Engineer: The surface this nanobody covers is a patch of helices and loops on an HMA domain-containing protein from Pseudomonadota.

The target sequence is: MKIEILDIAGPITAEAAEAAGARLKALQGVQHVSFFDAPASLHARLEDIAPTRAELVAVLEQAGVRVEAPRHPHASGSCCGGCGS

The starting nanobody is: QVQLQESGGGLVQAGGSLRLSCAASGSFSSILVDGWYRQAPGKQRELLASIFIGGRTAYADSVKDRFTISRDNAKNTVYLQINSLKPEDTAVYYCNSAIFDTGGPLASYWGQGTQVTVSS

Backbone model:
Amino acid sequence: MKIEILDIAGPITAEAAEAAGARLKALQGVQHVSFFDAPASLHARLEDIAPTRAELVAVLEQAGVRVEAPRHPHASGSCCGGCGS
Amino acid sequence: QVQLQESGGGLVQAGGSLRLSCAASGSFSSILVDGWYRQAPGKQRELLASIFIGGRTAYADSVKDRFTISRDNAKNTVYLQINSLKPEDTAVYYCNSAIFDTGGPLASYWGQGTQVTVSS
């Protein structure tokens, strides 16, 4: 069991977020989807067999919901541009 | 209205094989993902295998060496080849499909189930 976090690009109404979550729940292996506001994100609880992040994103994009790049374990220590790493 | 019909179940001796079929019929725009579940008496329903629209397959660890999911897009039919059957594979097997309606919600559809019984 794991959680996939899908950060939504741009503003979304609660109604649109709920509809997007329902679309994800129709997919096999998606047990539950929660919407969080500020920043807007969908959190999907996934079984062992589940859609990949790319497949989840594709379903959301078909519904008109854009998703930002995934968060990584490195988010807390990000250093780019001038750091040389 | 979409209808899913399973077939191919039955009684088989341990070590045997069956090929389950699930044919989709009715009015729909596209099938996004097909999968097979099973439920034995007194147990929770278990997801066994999925095949996504792009062809990617995924299997439960318990069955990944013995079961193969495939799909014939021209016939809107998904198959589950189940090999090296064991008595613990005895269950009702269900197909489930997430089907995308044009301009509408993605909806989940279930077949009626087909009984697989494995004797020792």
């Amino acid at each position: 069991m794991k959680i996939e976090i899908l950060d939504i690009a741009g503003p979304i109404t609660a109604e649109a977020a709920e509809a997007a979550g329902a679309r994800l729940k129709a997919l096999q292996g998606v047990q539950h989807v929660s919407f969080f506001d500020a920043p807007a994100s969908l959190h999907a609880r996934l079984e062992d067999i589940a859609p990949t992040r790319a497949e989840l994103v594709a379903v959301l994009e078909q519904a008109g919901v854009r998703v930002e790049a995934p968060r990584h374990p490195h988010a807390s220590g990000s250093c780019c541009g001038g750091c040389g790493s | 209205q979409v209808q899913l019909q399973e077939s191919g179940g039955g009684l088989v001796q341990a070590g045997g094989s069956l090929r389950l079929s699930c044919a989709a019929s009715g009015s729909f725009s596209s099938i996004l993902v097909d999968g097979w579940y099973r439920q034995a008496p007194g147990k929770q329903r278990e997801l066994l295998a999925s095949i996504f629209i792009g062809g990617r397959t995924a299997y439960a660890d318990s069955v990944k060496d013995r079961f193969t999911i495939s799909r014939d897009n021209a016939k809107n039919t998904v198959y589950l080849q189940i090999n090296s059957l064991k008595p613990e594979d005895t269950a009702v097997y269900y197909c489930n499909s997430a089907i995308f309606d044009t301009g509408g919600p993605l909806a989940s559809y279930w077949g009626q189930g087909t009984q697989v019984t494995v004797s020792s």

Where do they meet?

Analyst: One target stretch runs from Arg23 through Gln28, and another from Ile49 through Glu55. The nanobody meets them with all three CDR loops and the framework residues Tyr37 and Leu47. Its numbering is sequential, not an antibody scheme. All structures and binding effects here are computed predictions, not measurements.

Engineer: The binder's Ser50, in CDR2, only grazes the target's Gln28 and Ile49. True or false: Ser50 to Asp strengthens binding.

Analyst: False; predicted binding gets weaker, and the design has no reliable pose. A negative charge may be costly to bury beside the hydrophobic Ile49.

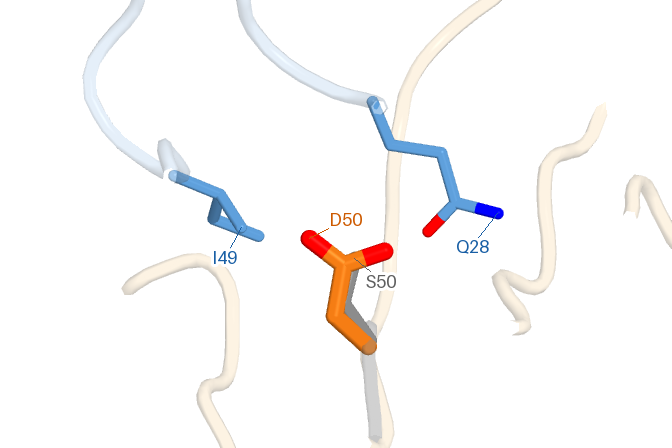
Ser50 to Asp, laid onto the earlier pose near Gln28 and Ile49, with the old side chain gray, the new one orange and target residues blue. Here and below, any dashes link polar atoms that lie close in one sampled model; the text follows the consensus of the predictions, so the two can differ.

Engineer: Phe52, also in CDR2, rests against the target's Pro51 and Glu55. Before I order Phe52 to Met, does it hurt binding?

Analyst: Yes, predicted binding suffers, and the binder's placement becomes uncertain. Flexible methionine probably cannot replace the flat face that an aromatic ring offers here.

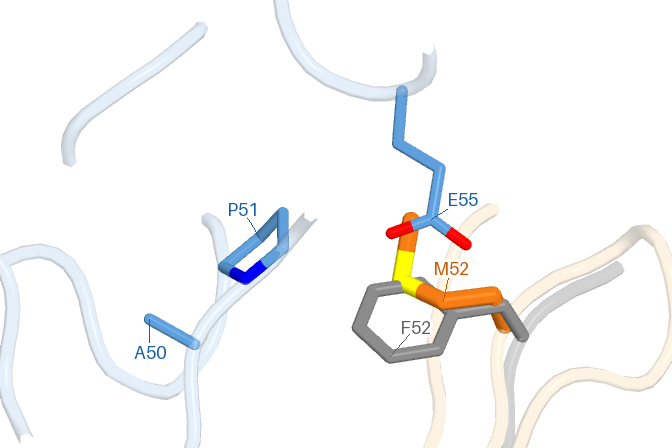
Phe52 to Met, with the target's Ala50, Pro51 and Glu55.

Engineer: Pro105, in CDR3, brushes the target's Arg23. What is the impact of Pro105 to Arg?

Analyst: Predicted binding strength is essentially unaffected. The new arginine makes no lasting target contact, perhaps pointing into solvent, away from the like charge of Arg23. The starting design remains the current lead.

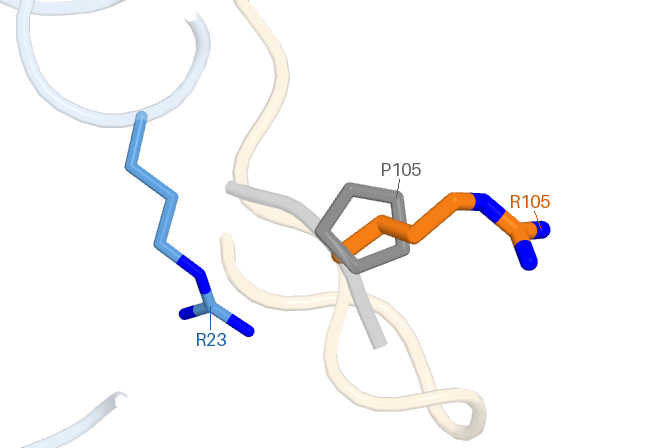
Pro105 to Arg, with the target's Arg23.

Engineer: Asn96, in CDR3, makes hydrogen bonds with the target's Gln28, one involving backbone. Give me a call on Asn96 to His: keep, cut or indifferent?

Analyst: Cut; predicted binding worsens, with no dependable pose. Histidine can form hydrogen bonds too, but its larger ring likely misses the geometry the small amide provides.

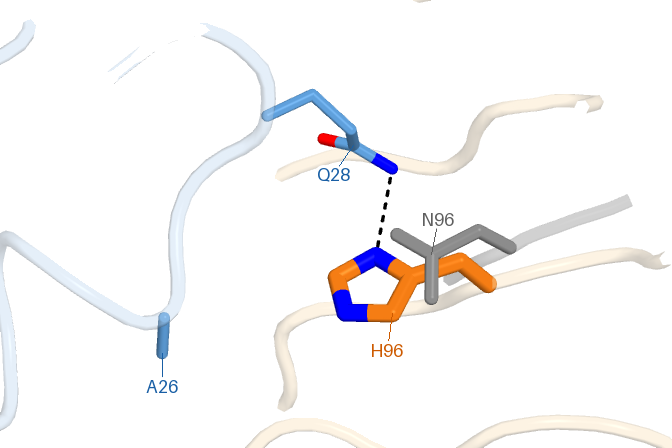
Asn96 to His, with the target's Ala26 and Gln28.

Engineer: Asp34, in CDR1, skims the target's Gln28, while Ala58, in CDR2, sits against the target's Ile49. With Asp34 to Asn and Ala58 to Tyr together, does the binder attach better?

Analyst: No, it is predicted to attach less well, and its position is unresolved. Tyrosine might crowd Ile49, but either mutation could be responsible.

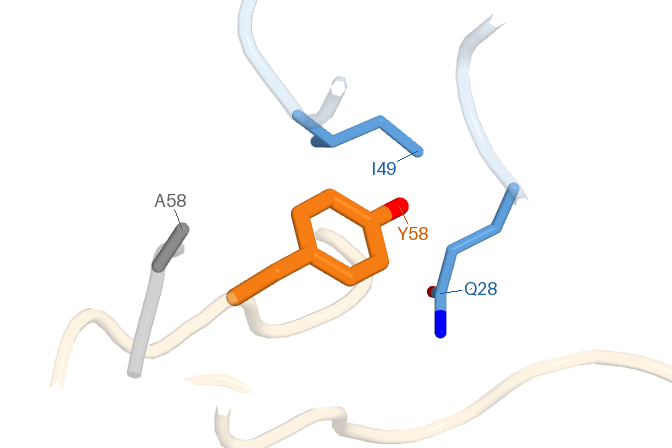
Ala58 to Tyr, with the target's Gln28 and Ile49.

Engineer: Ser97, in CDR3, has only marginal contact with the target's Gln28. In what direction would Ser97 to Lys, paired with Ala58 to Thr beside the target's Ile49, move binding?

Analyst: Downward, by prediction, again without a trustworthy pose. Both designs that enlarge the binder's Ala58 lose ground, suggesting limited room, although each carries a second mutation that could be the cause.

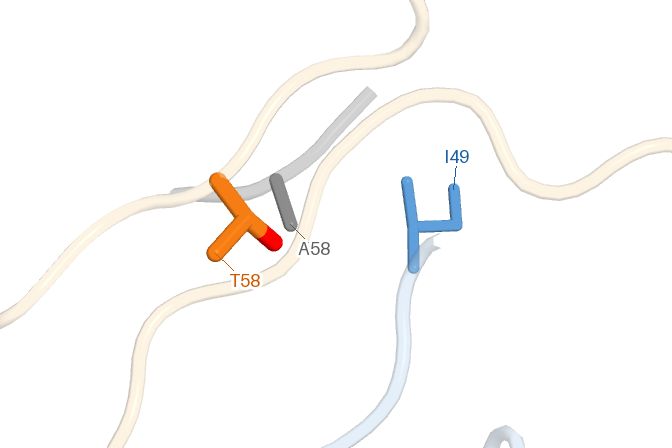
Ala58 to Thr, with the target's Ile49.

Engineer: Phe100, in CDR3, just reaches the target's Arg23 and Gln62. True or false: Phe100 to Tyr strengthens binding.

Analyst: True, predicted binding improves greatly, making this the current lead. Tyr100 lies against Gln62, while the binder's Leu106 gains contact with the target's Val59 and its Ser108 with the target's Ala26. The added hydroxyl plausibly suits this polar edge and helps seat the loop.

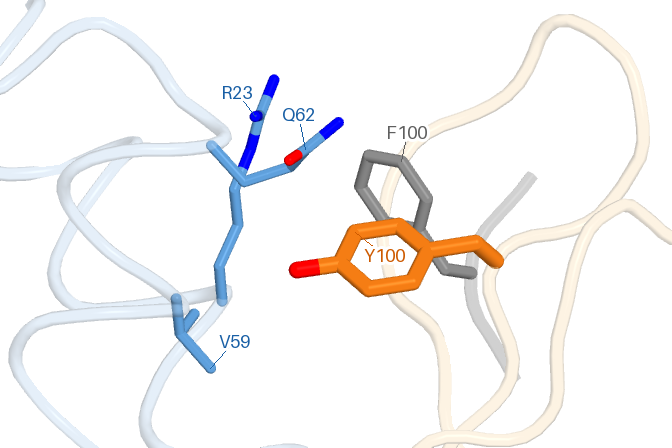
Phe100 to Tyr, with the target's Arg23, Val59 and Gln62.

Engineer: With Tyr100 now against the target's Gln62, does Tyr100 to Ile hurt binding?

Analyst: Yes, predicted binding suffers badly. Isoleucine only grazes Arg23 and Gln62, and the binder's Leu106 trades the target's Val59 for Arg23. A short, branched, nonpolar side chain seems to lack the reach and polar tip this spot favors.

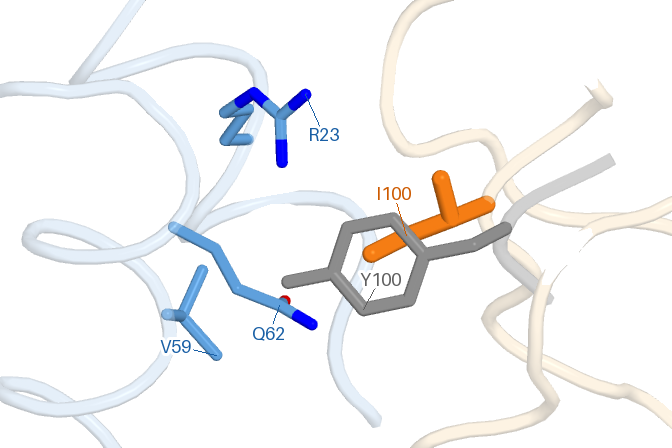
Tyr100 to Ile, with the target's Arg23, Val59 and Gln62.

Engineer: In the current lead, the binder's Ser50 lightly touches the target's Ile49. What is the impact of Ser50 to Trp?

Analyst: Predicted binding strength decreases sharply, and no convincing pose emerges. The indole is probably too bulky for the space serine occupies.

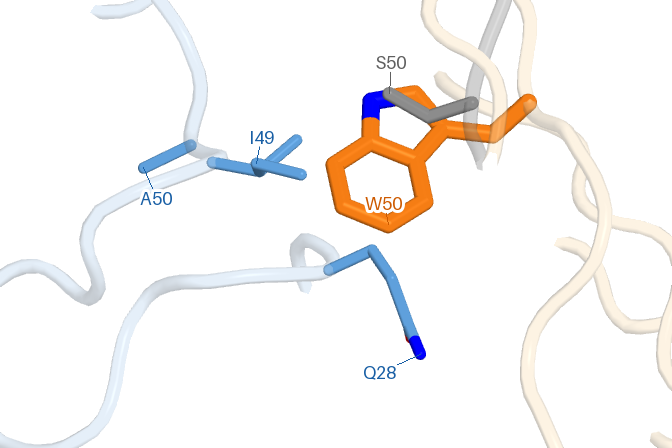
Ser50 to Trp, with the target's Gln28, Ile49 and Ala50.

Engineer: Val33, in CDR1, presses against the target's Gln28. Keep, cut or indifferent on Val33 to Ser?

Analyst: Keep; predicted binding improves, and this becomes the current lead. Ser33 forms a hydrogen bond with Gln28. The binder's Phe52 adds contacts with the target's Ile49 and Ala50, and its Ile53 reaches the target's Glu55. A small polar residue likely complements the glutamine and lets CDR2 settle closer.

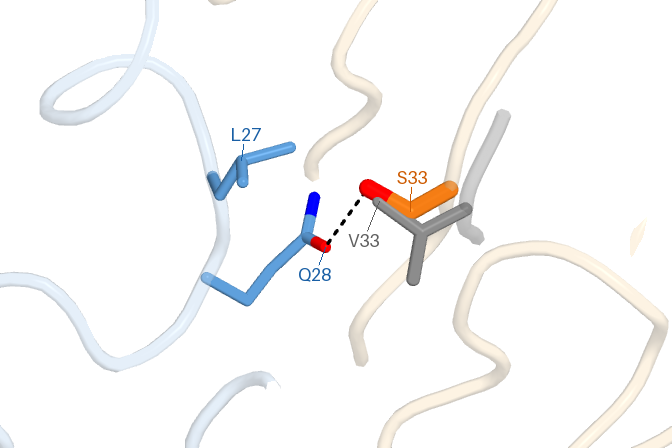
Val33 to Ser, with the target's Leu27 and Gln28.

Engineer: The binder's Ser50 skims the target's Gln28 and Ile49, while its Phe52 now spans the target's Gln28, Ile49, Ala50, Pro51 and Glu55. Does it attach better with Ser50 to Leu plus Phe52 to Tyr?

Analyst: No, about as before in the prediction, so neither is carried forward. Leu50 meets the target's Ala50, and Ser33 gains a backbone hydrogen bond with Gln28. But Tyr52 retains only Glu55, and Ile53 loses that contact. Gains and losses may cancel.

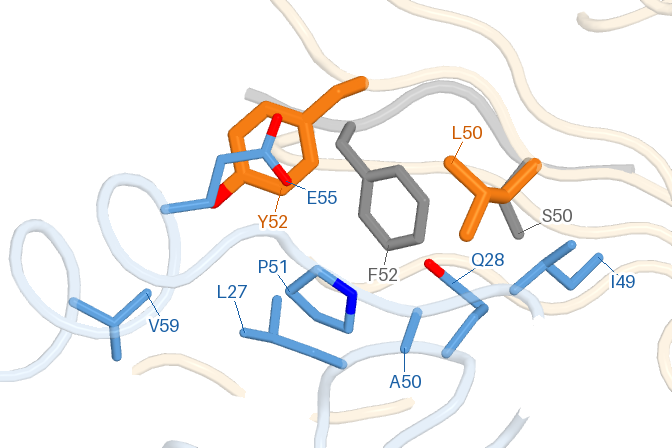
Phe52 to Tyr and Ser50 to Leu, with target residues including Gln28, Ile49, Ala50, Pro51 and Glu55.

Engineer: The binder's Ser33 has its hydrogen bond to the target's Gln28. Which way, if any, would Ser33 to Trp move binding?

Analyst: Steeply downward in the prediction, with no well-defined pose. Tryptophan removes the hydroxyl and probably overfills a site that accommodates serine or valine.

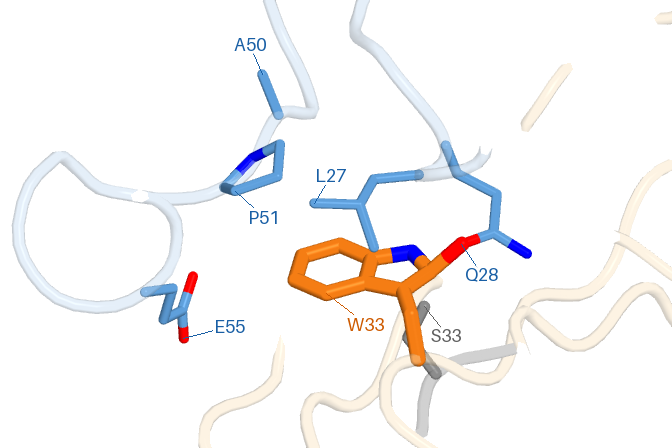
Ser33 to Trp, with target residues including Leu27, Gln28 and Glu55.

Engineer: Ile53, in CDR2, leans on the target's Glu55. True or false: Ile53 to Gln strengthens binding.

Analyst: False; predicted binding is essentially unchanged, and the current lead stays. Gln53 finds no consistent partner, which suggests the isoleucine contact contributes little.

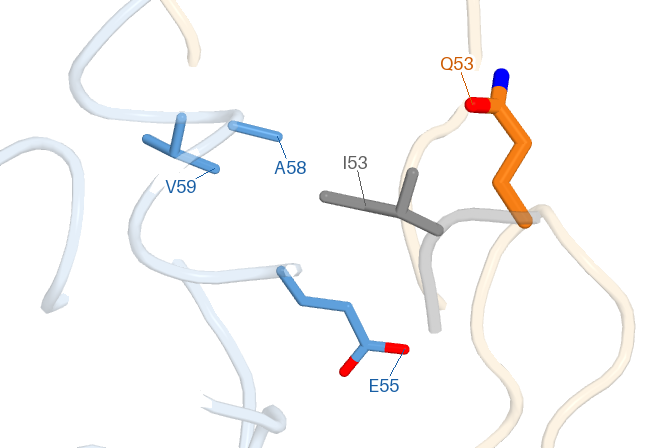
Ile53 to Gln, with the target's Glu55, Ala58 and Val59.

Engineer: Arg56, in CDR2, forms a salt bridge with the target's Glu55, hydrogen-bonds to its Ala50 backbone and lies against its Thr52. Before Arg56 to Ile goes on the order sheet, does it hurt?

Analyst: Yes, predicted binding suffers severely. Ile56 touches Glu55 but cannot supply either polar bond, and the binder's Phe52 loses the target's Ile49, Ala50 and Pro51. Arginine appears to anchor CDR2, holding the neighboring ring in place.

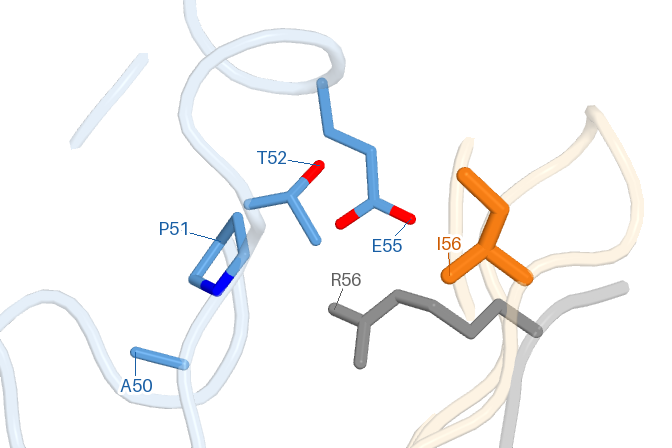
Arg56 to Ile, with the target's Ala50, Pro51, Thr52 and Glu55.

Engineer: The binder's Pro105 still only brushes the target's Arg23. What is the impact of Pro105 to Ala?

Analyst: Predicted binding strength increases, and this becomes the current lead. Alanine also just brushes Arg23, but the binder's Gly104 picks up a backbone hydrogen bond with that residue, Ser33 gains one with the target's Gln28, and Leu32 meets the target's Leu27. A small residue without proline's constraint may let the loop settle. Removing proline seems insufficient by itself, since arginine gives no gain in the starting design.

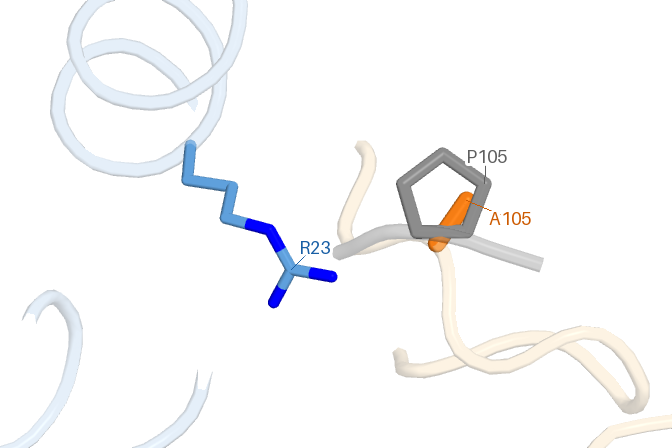
Pro105 to Ala, with the target's Arg23.

Engineer: In this lead, the binder's Asp34 grazes the target's Gln28, and its Ile53 has no persistent target contact. What is your call on Asp34 to Thr with Ile53 to Met?

Analyst: Keep; predicted binding improves, and the pair enters the current lead. Met53 rests against the target's Glu55, while Thr34 still only grazes Gln28. The binder's Ser50 gains a hydrogen bond with Gln28, and Ser33 loses its backbone one. Methionine's reach or the removal of a charge near Gln28 could help, but their effects cannot be separated.

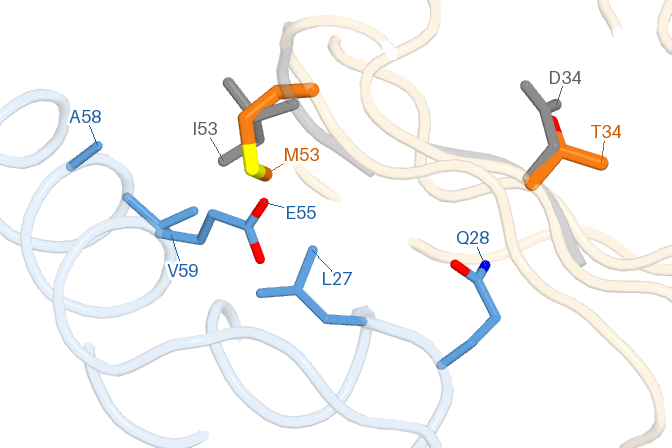
Ile53 to Met and Asp34 to Thr, with target residues including Leu27, Gln28 and Glu55.

Engineer: The binder's Tyr100 still lies against the target's Gln62. After Tyr100 to Lys, does it attach better?

Analyst: No, it is predicted to attach about as before, so tyrosine stays. Lys100 only skims Arg23 and Gln62, and the binder's Leu32 loses the target's Leu27. The contacts do not explain why lysine is tolerated. Like tyrosine, and unlike phenylalanine or isoleucine, it has a polar tip, which may matter more than the ring.

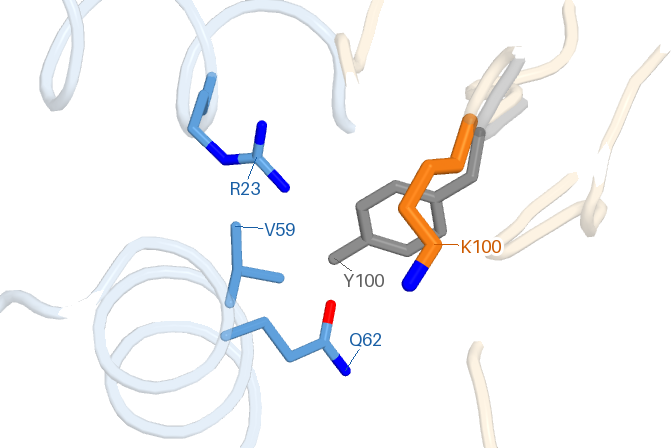
Tyr100 to Lys, with the target's Arg23, Val59 and Gln62.

Engineer: Which design is best overall?

Analyst: The one combining Val33 to Ser, Asp34 to Thr, Ile53 to Met, Phe100 to Tyr and Pro105 to Ala. It is predicted to bind far better than the start, and its interface is modelled with confidence.

Its sequence is: QVQLQESGGGLVQAGGSLRLSCAASGSFSSILSTGWYRQAPGKQRELLASIFMGGRTAYADSVKDRFTISRDNAKNTVYLQINSLKPEDTAVYYCNSAIYDTGGALASYWGQGTQVTVSS

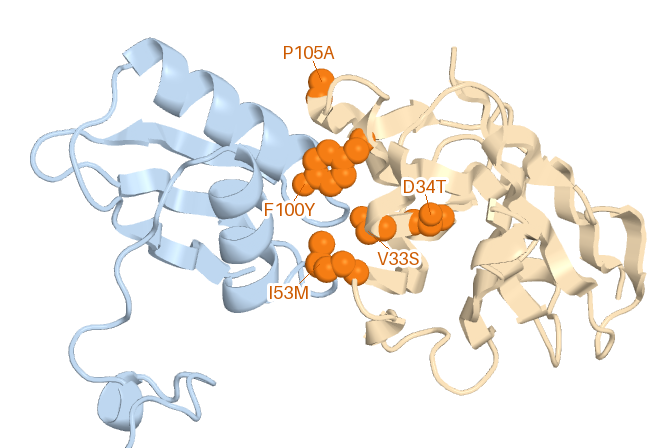
The whole final complex, with the target pale blue, the binder pale orange and side chains that differ from the start as orange spheres.

Engineer: What does this target want from a binder?

Analyst: The predictions favor small polar partners around the target's Gln28: the binder's Ser33, Ser50 and Asn96, flanked by Tyr37 and Leu47. For the target's Ile49 to Glu55 stretch, they favor an aromatic ring at binder position 52 and arginine at 56, with its salt bridge and backbone hydrogen bond. In CDR3, they favor a long, polar-tipped residue at 100 near the target's Gln62, and alanine at 105, between Gly104 and Leu106, which both engage the target's Arg23. Thr34 and Met53 are supported only as a pair.

They disfavor tryptophan at binder positions 33 and 50, aspartate at 50, methionine at 52, histidine at 96, and isoleucine at 56 or 100. Enlarging the binder's Ala58 also looks risky, though that evidence comes only from paired mutations.